The target is the U6 snRNA-associated Sm-like protein LSm8 from Blastocystis hominis.

Target sequence: MAEELGKMMNKKVVILTNDGRTFTGMLRGVDQVTNLILEDVEERIFSQTEPMRVEKYDVYLFRGDDTSLIGLYSEEKDGQVNWSEVRADPVGPITHYSCLFKQSILHY

Starting nanobody, numbered sequentially along the chain: QVQLVESGGGSVQAGGSLRLSCAASGSTSSINFMGWFRQAPGKEREGVAALHTRFDLKYYANSVKGRFTVSLDNAKNTVYLQMNSLKPEDTALYYCAAITSQAASLLNVGSVDYWGQGTQVTVSA

All structures and effects on binding described here are predicted by computer rather than measured in a laboratory.

The first candidate carries F55Y in the binder's CDR2, and it ranks lower than the starting nanobody. In the parent sequence, F55 lies against target residues G29, V30, D31, I37 and L61, a largely nonpolar patch on the target's strands. Tyrosine adds only a hydroxyl, which may lack room or a hydrogen-bonding partner there. That explanation is tentative, because the mutant cannot be placed reliably on the target. F55 stays.

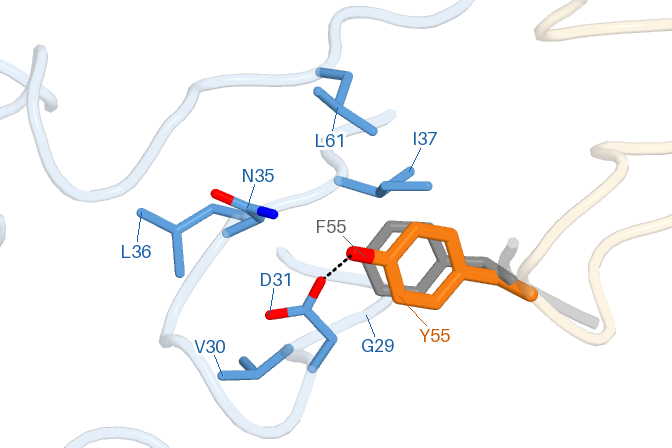
Close-up of F55Y near target residues G29, V30, D31, I37 and L61, with the old side chain in gray, the new one in orange and the target's residues in blue. These views use one predicted model apiece and draw its polar contacts as dashes; the text counts only contacts that most of the models share.

With F33K in CDR1, predicted binding is weaker. The parent's F33 rests against the target's V59, a hydrophobic pairing. Lysine brings a flexible chain and a charge that is costly to shield from water, so it is plausibly a poor neighbor for valine. The modelled arrangement is too uncertain to show what K33 touches, and the mutation is dropped.

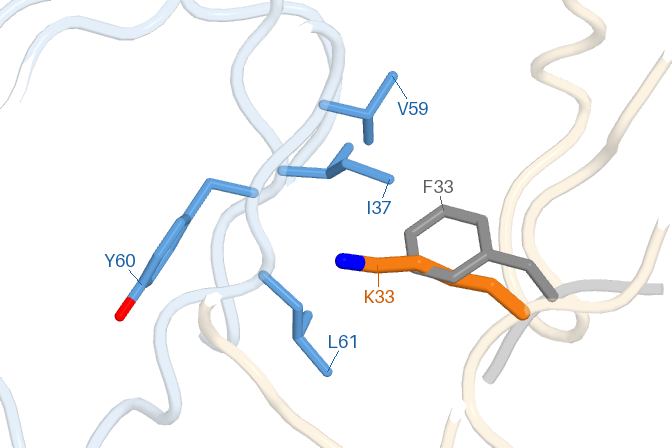
Close-up of F33K with target residues I37, V59, Y60 and L61.

L57I, in CDR2, leaves the ranking essentially unchanged. Leucine and isoleucine are equal in size and both nonpolar, and each contacts the target's I37. Moving the branch point of the side chain seems to matter little here, so the parent sequence keeps L57.

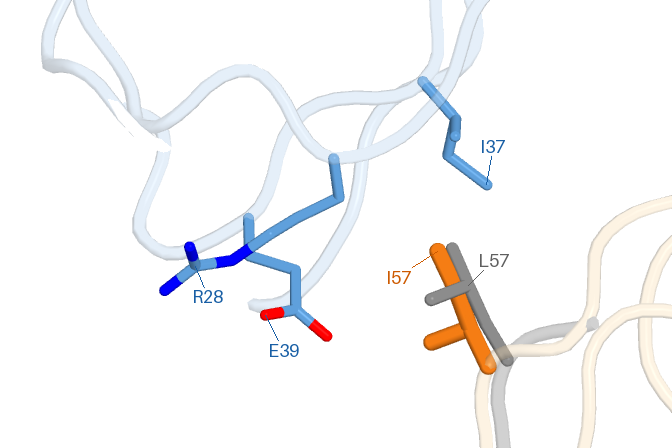
Close-up of L57I with target residues R28, I37 and E39.

The CDR3 mutation A104W has little effect on predicted binding. A104 forms backbone-to-backbone hydrogen bonds with the target's D58 and V59. Tryptophan keeps the bond to V59 and leans against that residue, but loses the bond to D58. Elsewhere, binder residues F33, Q102 and L106 pick up contacts with target residues I37, Y60 and D58, respectively. The added packing may simply offset the weaker backbone pairing, and alanine is retained.

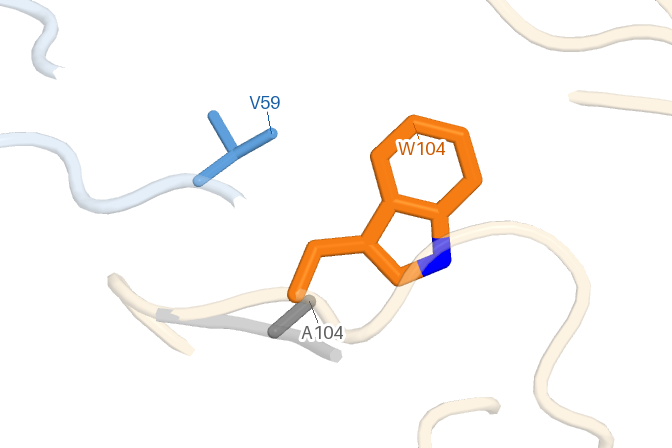
Close-up of A104W with target residue V59.

Next comes S105N, also in CDR3, and the modelled interface improves. The serine only grazes the target's K56, Y57 and D58. Asparagine sits against D58 and hydrogen-bonds to its backbone. Its longer side chain, ending in an amide, probably reaches a partner that the short serine cannot use well. S105N becomes part of the parent sequence.

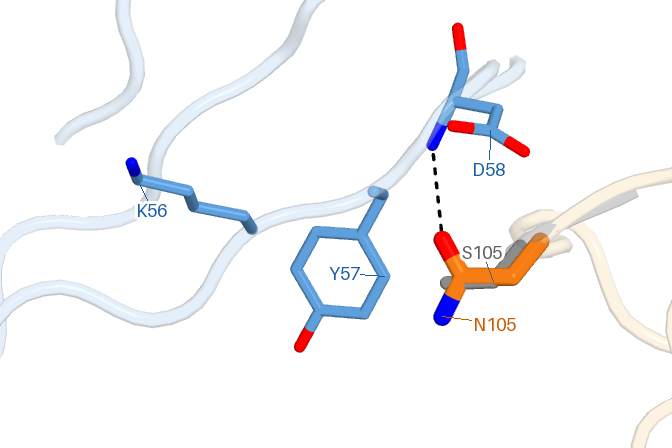
Close-up of S105N with target residues K56, Y57 and D58.

A candidate with D56G in CDR2 ranks about level with the parent sequence. Neither the aspartate nor the glycine makes lasting contact with the target. Removing a charge and loosening the backbone here appear to have little consequence, even beside the binder's F55. D56 remains.

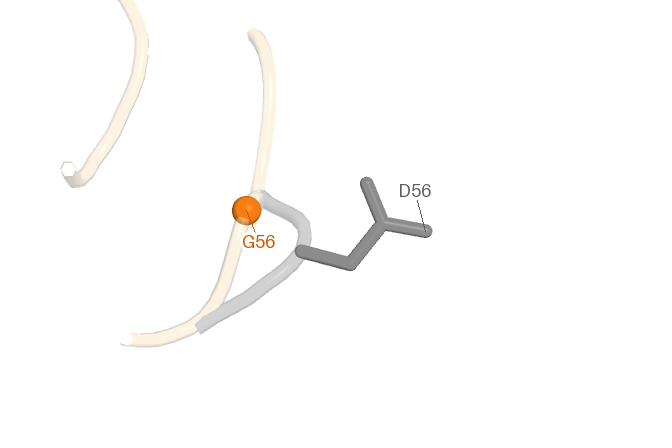
Close-up of D56G, with no target residue near enough to be drawn.

Together, the CDR2 mutations F55H and Y59F are expected to reduce affinity. Histidine, smaller and more polar than phenylalanine, keeps only the target's I37 out of the broad patch that F55 covers. At binder position 59, phenylalanine touches the target's E39 and V59 but lacks the hydroxyl that hydrogen-bonds to E39. The binder's Q102 also loses a hydrogen bond to the backbone of target L61. Either mutation could account for the decline, and neither is kept.

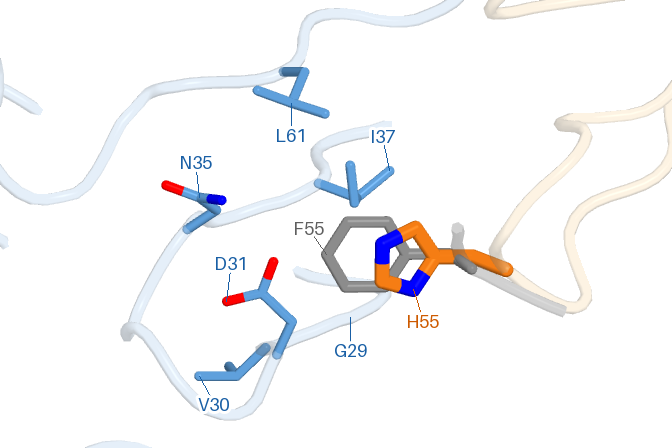
Close-up of F55H with target residues G29, V30, D31, N35, I37 and L61.

When H52Y in CDR2 is combined with L106F in CDR3, the modelled interface deteriorates. Both new residues keep their predecessors' contacts: Y52 meets the target's I37, while F106 touches the target's V59 and hydrogen-bonds to D58 through its backbone. The target's L61 gains contact with the binder's N32 but loses it with F55. The larger rings may nudge the loops out of their best fit, though the contacts offer no clear explanation. The parent sequence is unchanged.

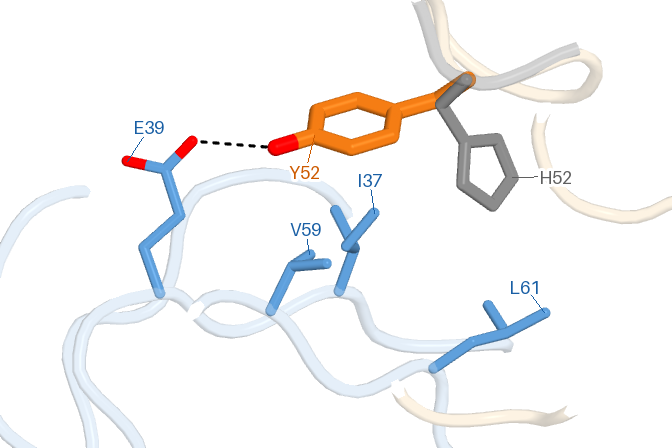
Close-up of H52Y with target residues I37, E39, V59 and L61.

The CDR3 pair A103S and G110S is predicted to boost binding. S103 lies against the target's Y57 and Y60, just as alanine does, and binder position 110 has no persistent target contact before or after. The binder's F55 even loses touch with target L61, so the contacts do not explain the gain. Serine might steady the loop, particularly where it replaces a flexible glycine, but the two effects cannot be separated. Both mutations are carried forward.

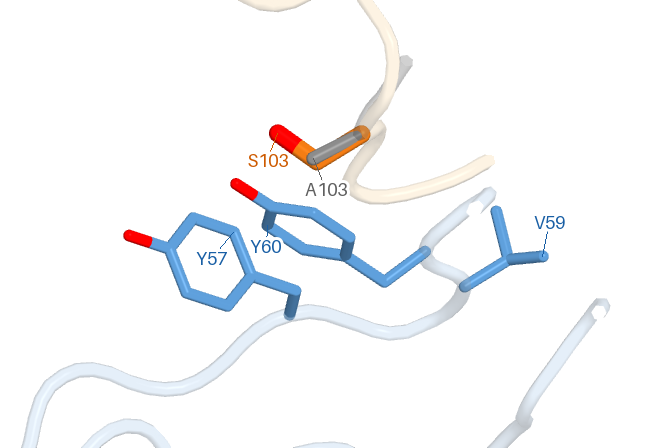
Close-up of A103S with target residues Y57, V59 and Y60.

H52S, in CDR2, ranks higher than the updated parent sequence. The histidine presses against the target's I37, which serine only brushes. Other binder residues, however, gain contacts: N32 with the target's L61, F33 with I37 and F55 with N35. A small side chain here probably lets the surrounding residues settle closer, an idea that also fits the lower rank of the candidate containing the bulky Y52. H52S joins the parent sequence.

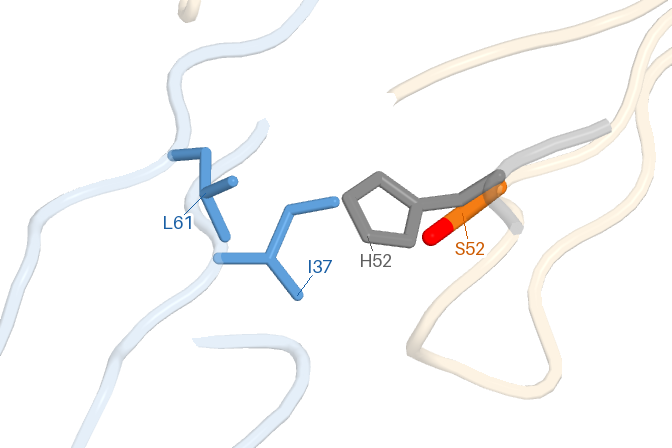
Close-up of H52S with target residues I37 and L61.

For Q102W with N105T, both in CDR3, predicted binding is weaker. Q102 contacts the target's Y60 and L61 and hydrogen-bonds to the L61 backbone through both its own backbone and its side chain. Tryptophan keeps the backbone pairing and touches L61 and R63, but gives up the side-chain bond and the Y60 contact. The short T105 only skims the target's D58, losing the hydrogen bond made by asparagine, and the binder's F33 trades target I37 for L61. Losing the amide side chains is a likely cause, although their shares are unknown. Both mutations are discarded.

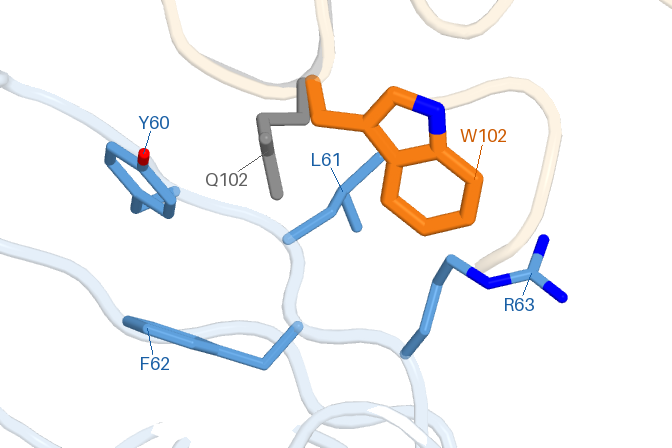
Close-up of Q102W with target residues Y60, L61, F62 and R63.

L106M in CDR3 makes no appreciable difference to the modelled interface. Like leucine, methionine touches the target's V59, and the backbone hydrogen bond to the target's D58 persists. One nonpolar side chain apparently serves as well as the other, so L106 stays.

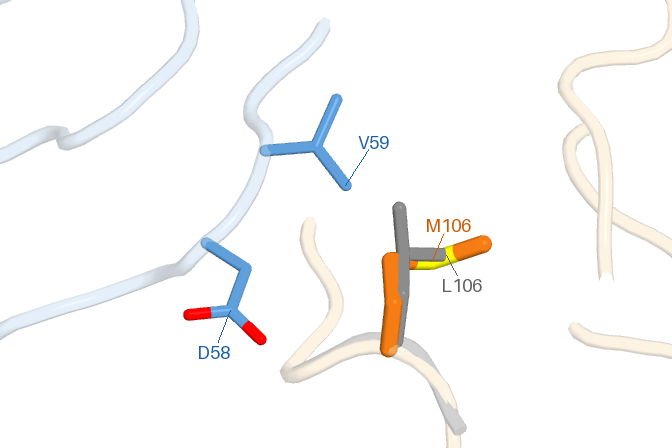
Close-up of L106M with target residues D58 and V59.

Combining F55G in CDR2 with Q102N in CDR3 is expected to reduce affinity sharply. In the parent sequence, F55 now spans target residues G29, V30, D31, N35, L36, I37 and L61, whereas glycine makes only glancing contact with D31, V33 and N35. The binder shifts on the target. The shorter N102 leaves the target's Y60 and L61, pairing with the backbone of R63 and touching R63 and D66. The binder's F33 moves from target I37 and V59 to L61, and its N32 exchanges L61 for a hydrogen bond to R63. The binder's R54 also forms a backbone hydrogen bond to target N35. These new contacts seem unable to compensate for disturbing two anchors at once, and the candidate is set aside.

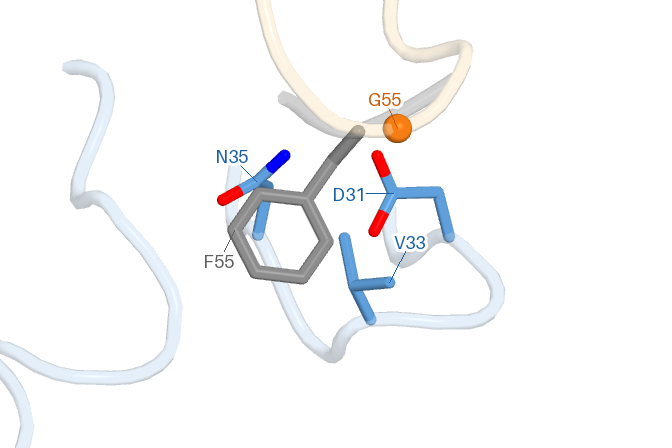
Close-up of F55G with target residues D31, V33 and N35, the old binder being superimposed on the new pose.

Y59P, in CDR2, is predicted to diminish binding. The tyrosine lies against the target's E39 and hydrogen-bonds to it, while proline makes no sustained contact. The binder's L57 also loses touch with target R28, and L106 loses its backbone hydrogen bond to target D58. Proline removes the ring and hydroxyl and restricts the backbone, which may explain why the losses spread. Y59 is retained.

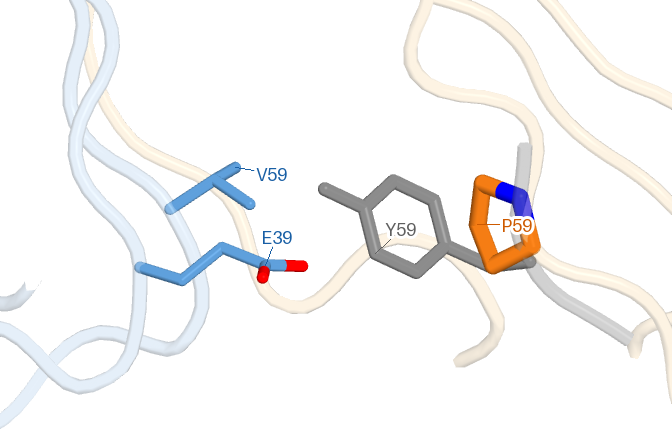
Close-up of Y59P with target residues E39 and V59.

A candidate pairing F55G with Y59H, both in CDR2, ranks far lower than the parent sequence. G55 has no stable contact with the target, leaving the patch around I37 without its aromatic cover. H59 still hydrogen-bonds to the target's E39, though it lacks the tyrosine's packing. F55G occurs in both steep declines, which points to the missing ring as the main cause, but it is never tested alone. Neither mutation is adopted.

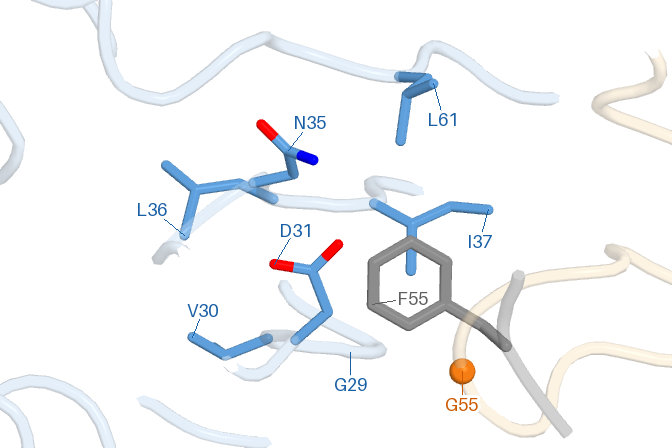
Close-up of F55G with target residues G29, V30, D31, N35, L36, I37 and L61.

With L106A in CDR3, predicted binding holds roughly steady. Alanine touches the target's D58 instead of V59, and the backbone hydrogen bond to D58 survives. Along with the methionine result, this suggests that the position contributes more through its backbone than its side chain. The parent sequence keeps leucine.

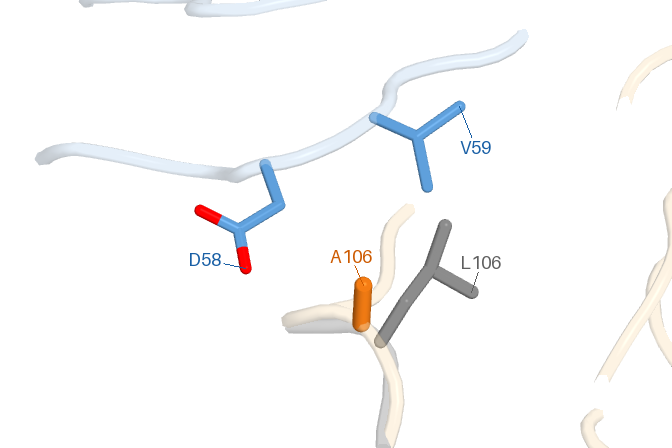
Close-up of L106A with target residues D58 and V59.

The best design overall carries H52S, A103S, S105N and G110S. It ranks far higher than the starting nanobody, and its interface is modelled with confidence.

Final sequence: QVQLVESGGGSVQAGGSLRLSCAASGSTSSINFMGWFRQAPGKEREGVAALSTRFDLKYYANSVKGRFTVSLDNAKNTVYLQMNSLKPEDTALYYCAAITSQSANLLNVSSVDYWGQGTQVTVSA

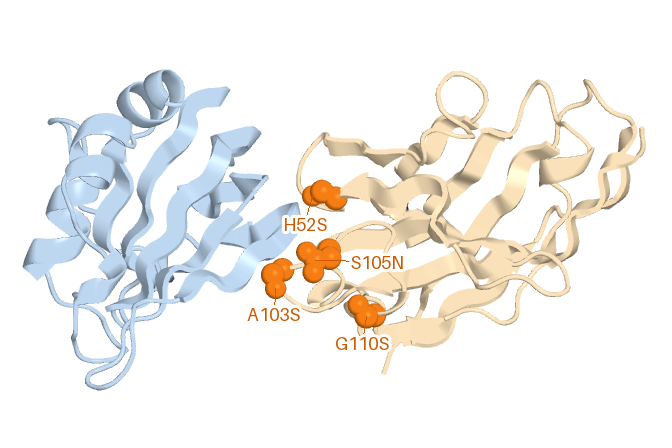
The whole final complex, with the target in pale blue, the binder in pale orange and the side chains that differ from the start as orange spheres.

For this target, the predictions favor a binder that covers the nonpolar patch around I37 and L61 while hydrogen-bonding to the backbone from D58 to L61. Phenylalanine is preferred at binder position 55, where every candidate with a replacement ranks lower, and at position 33, which meets the target's I37 and V59. Leucine or isoleucine suits binder position 57, and a small serine at 52 appears to leave room for its neighbors. Tyrosine at binder position 59 supplies both packing and a hydrogen bond to the target's E39.

In CDR3, the predictions favor amide side chains that reach the target's backbone: Q102 for target L61 and N105 for target D58. Binder positions 104 and 106 seem to work mainly through their own backbones and tolerate side chains of different sizes, while the serines at 103 and 110 are supported only as a pair. The changes to avoid are a charged lysine at binder position 33, proline at 59, a more polar ring or glycine at 55 and, less certainly, extra bulk at 52 or loss of the amide hydrogen bonds at 102 and 105.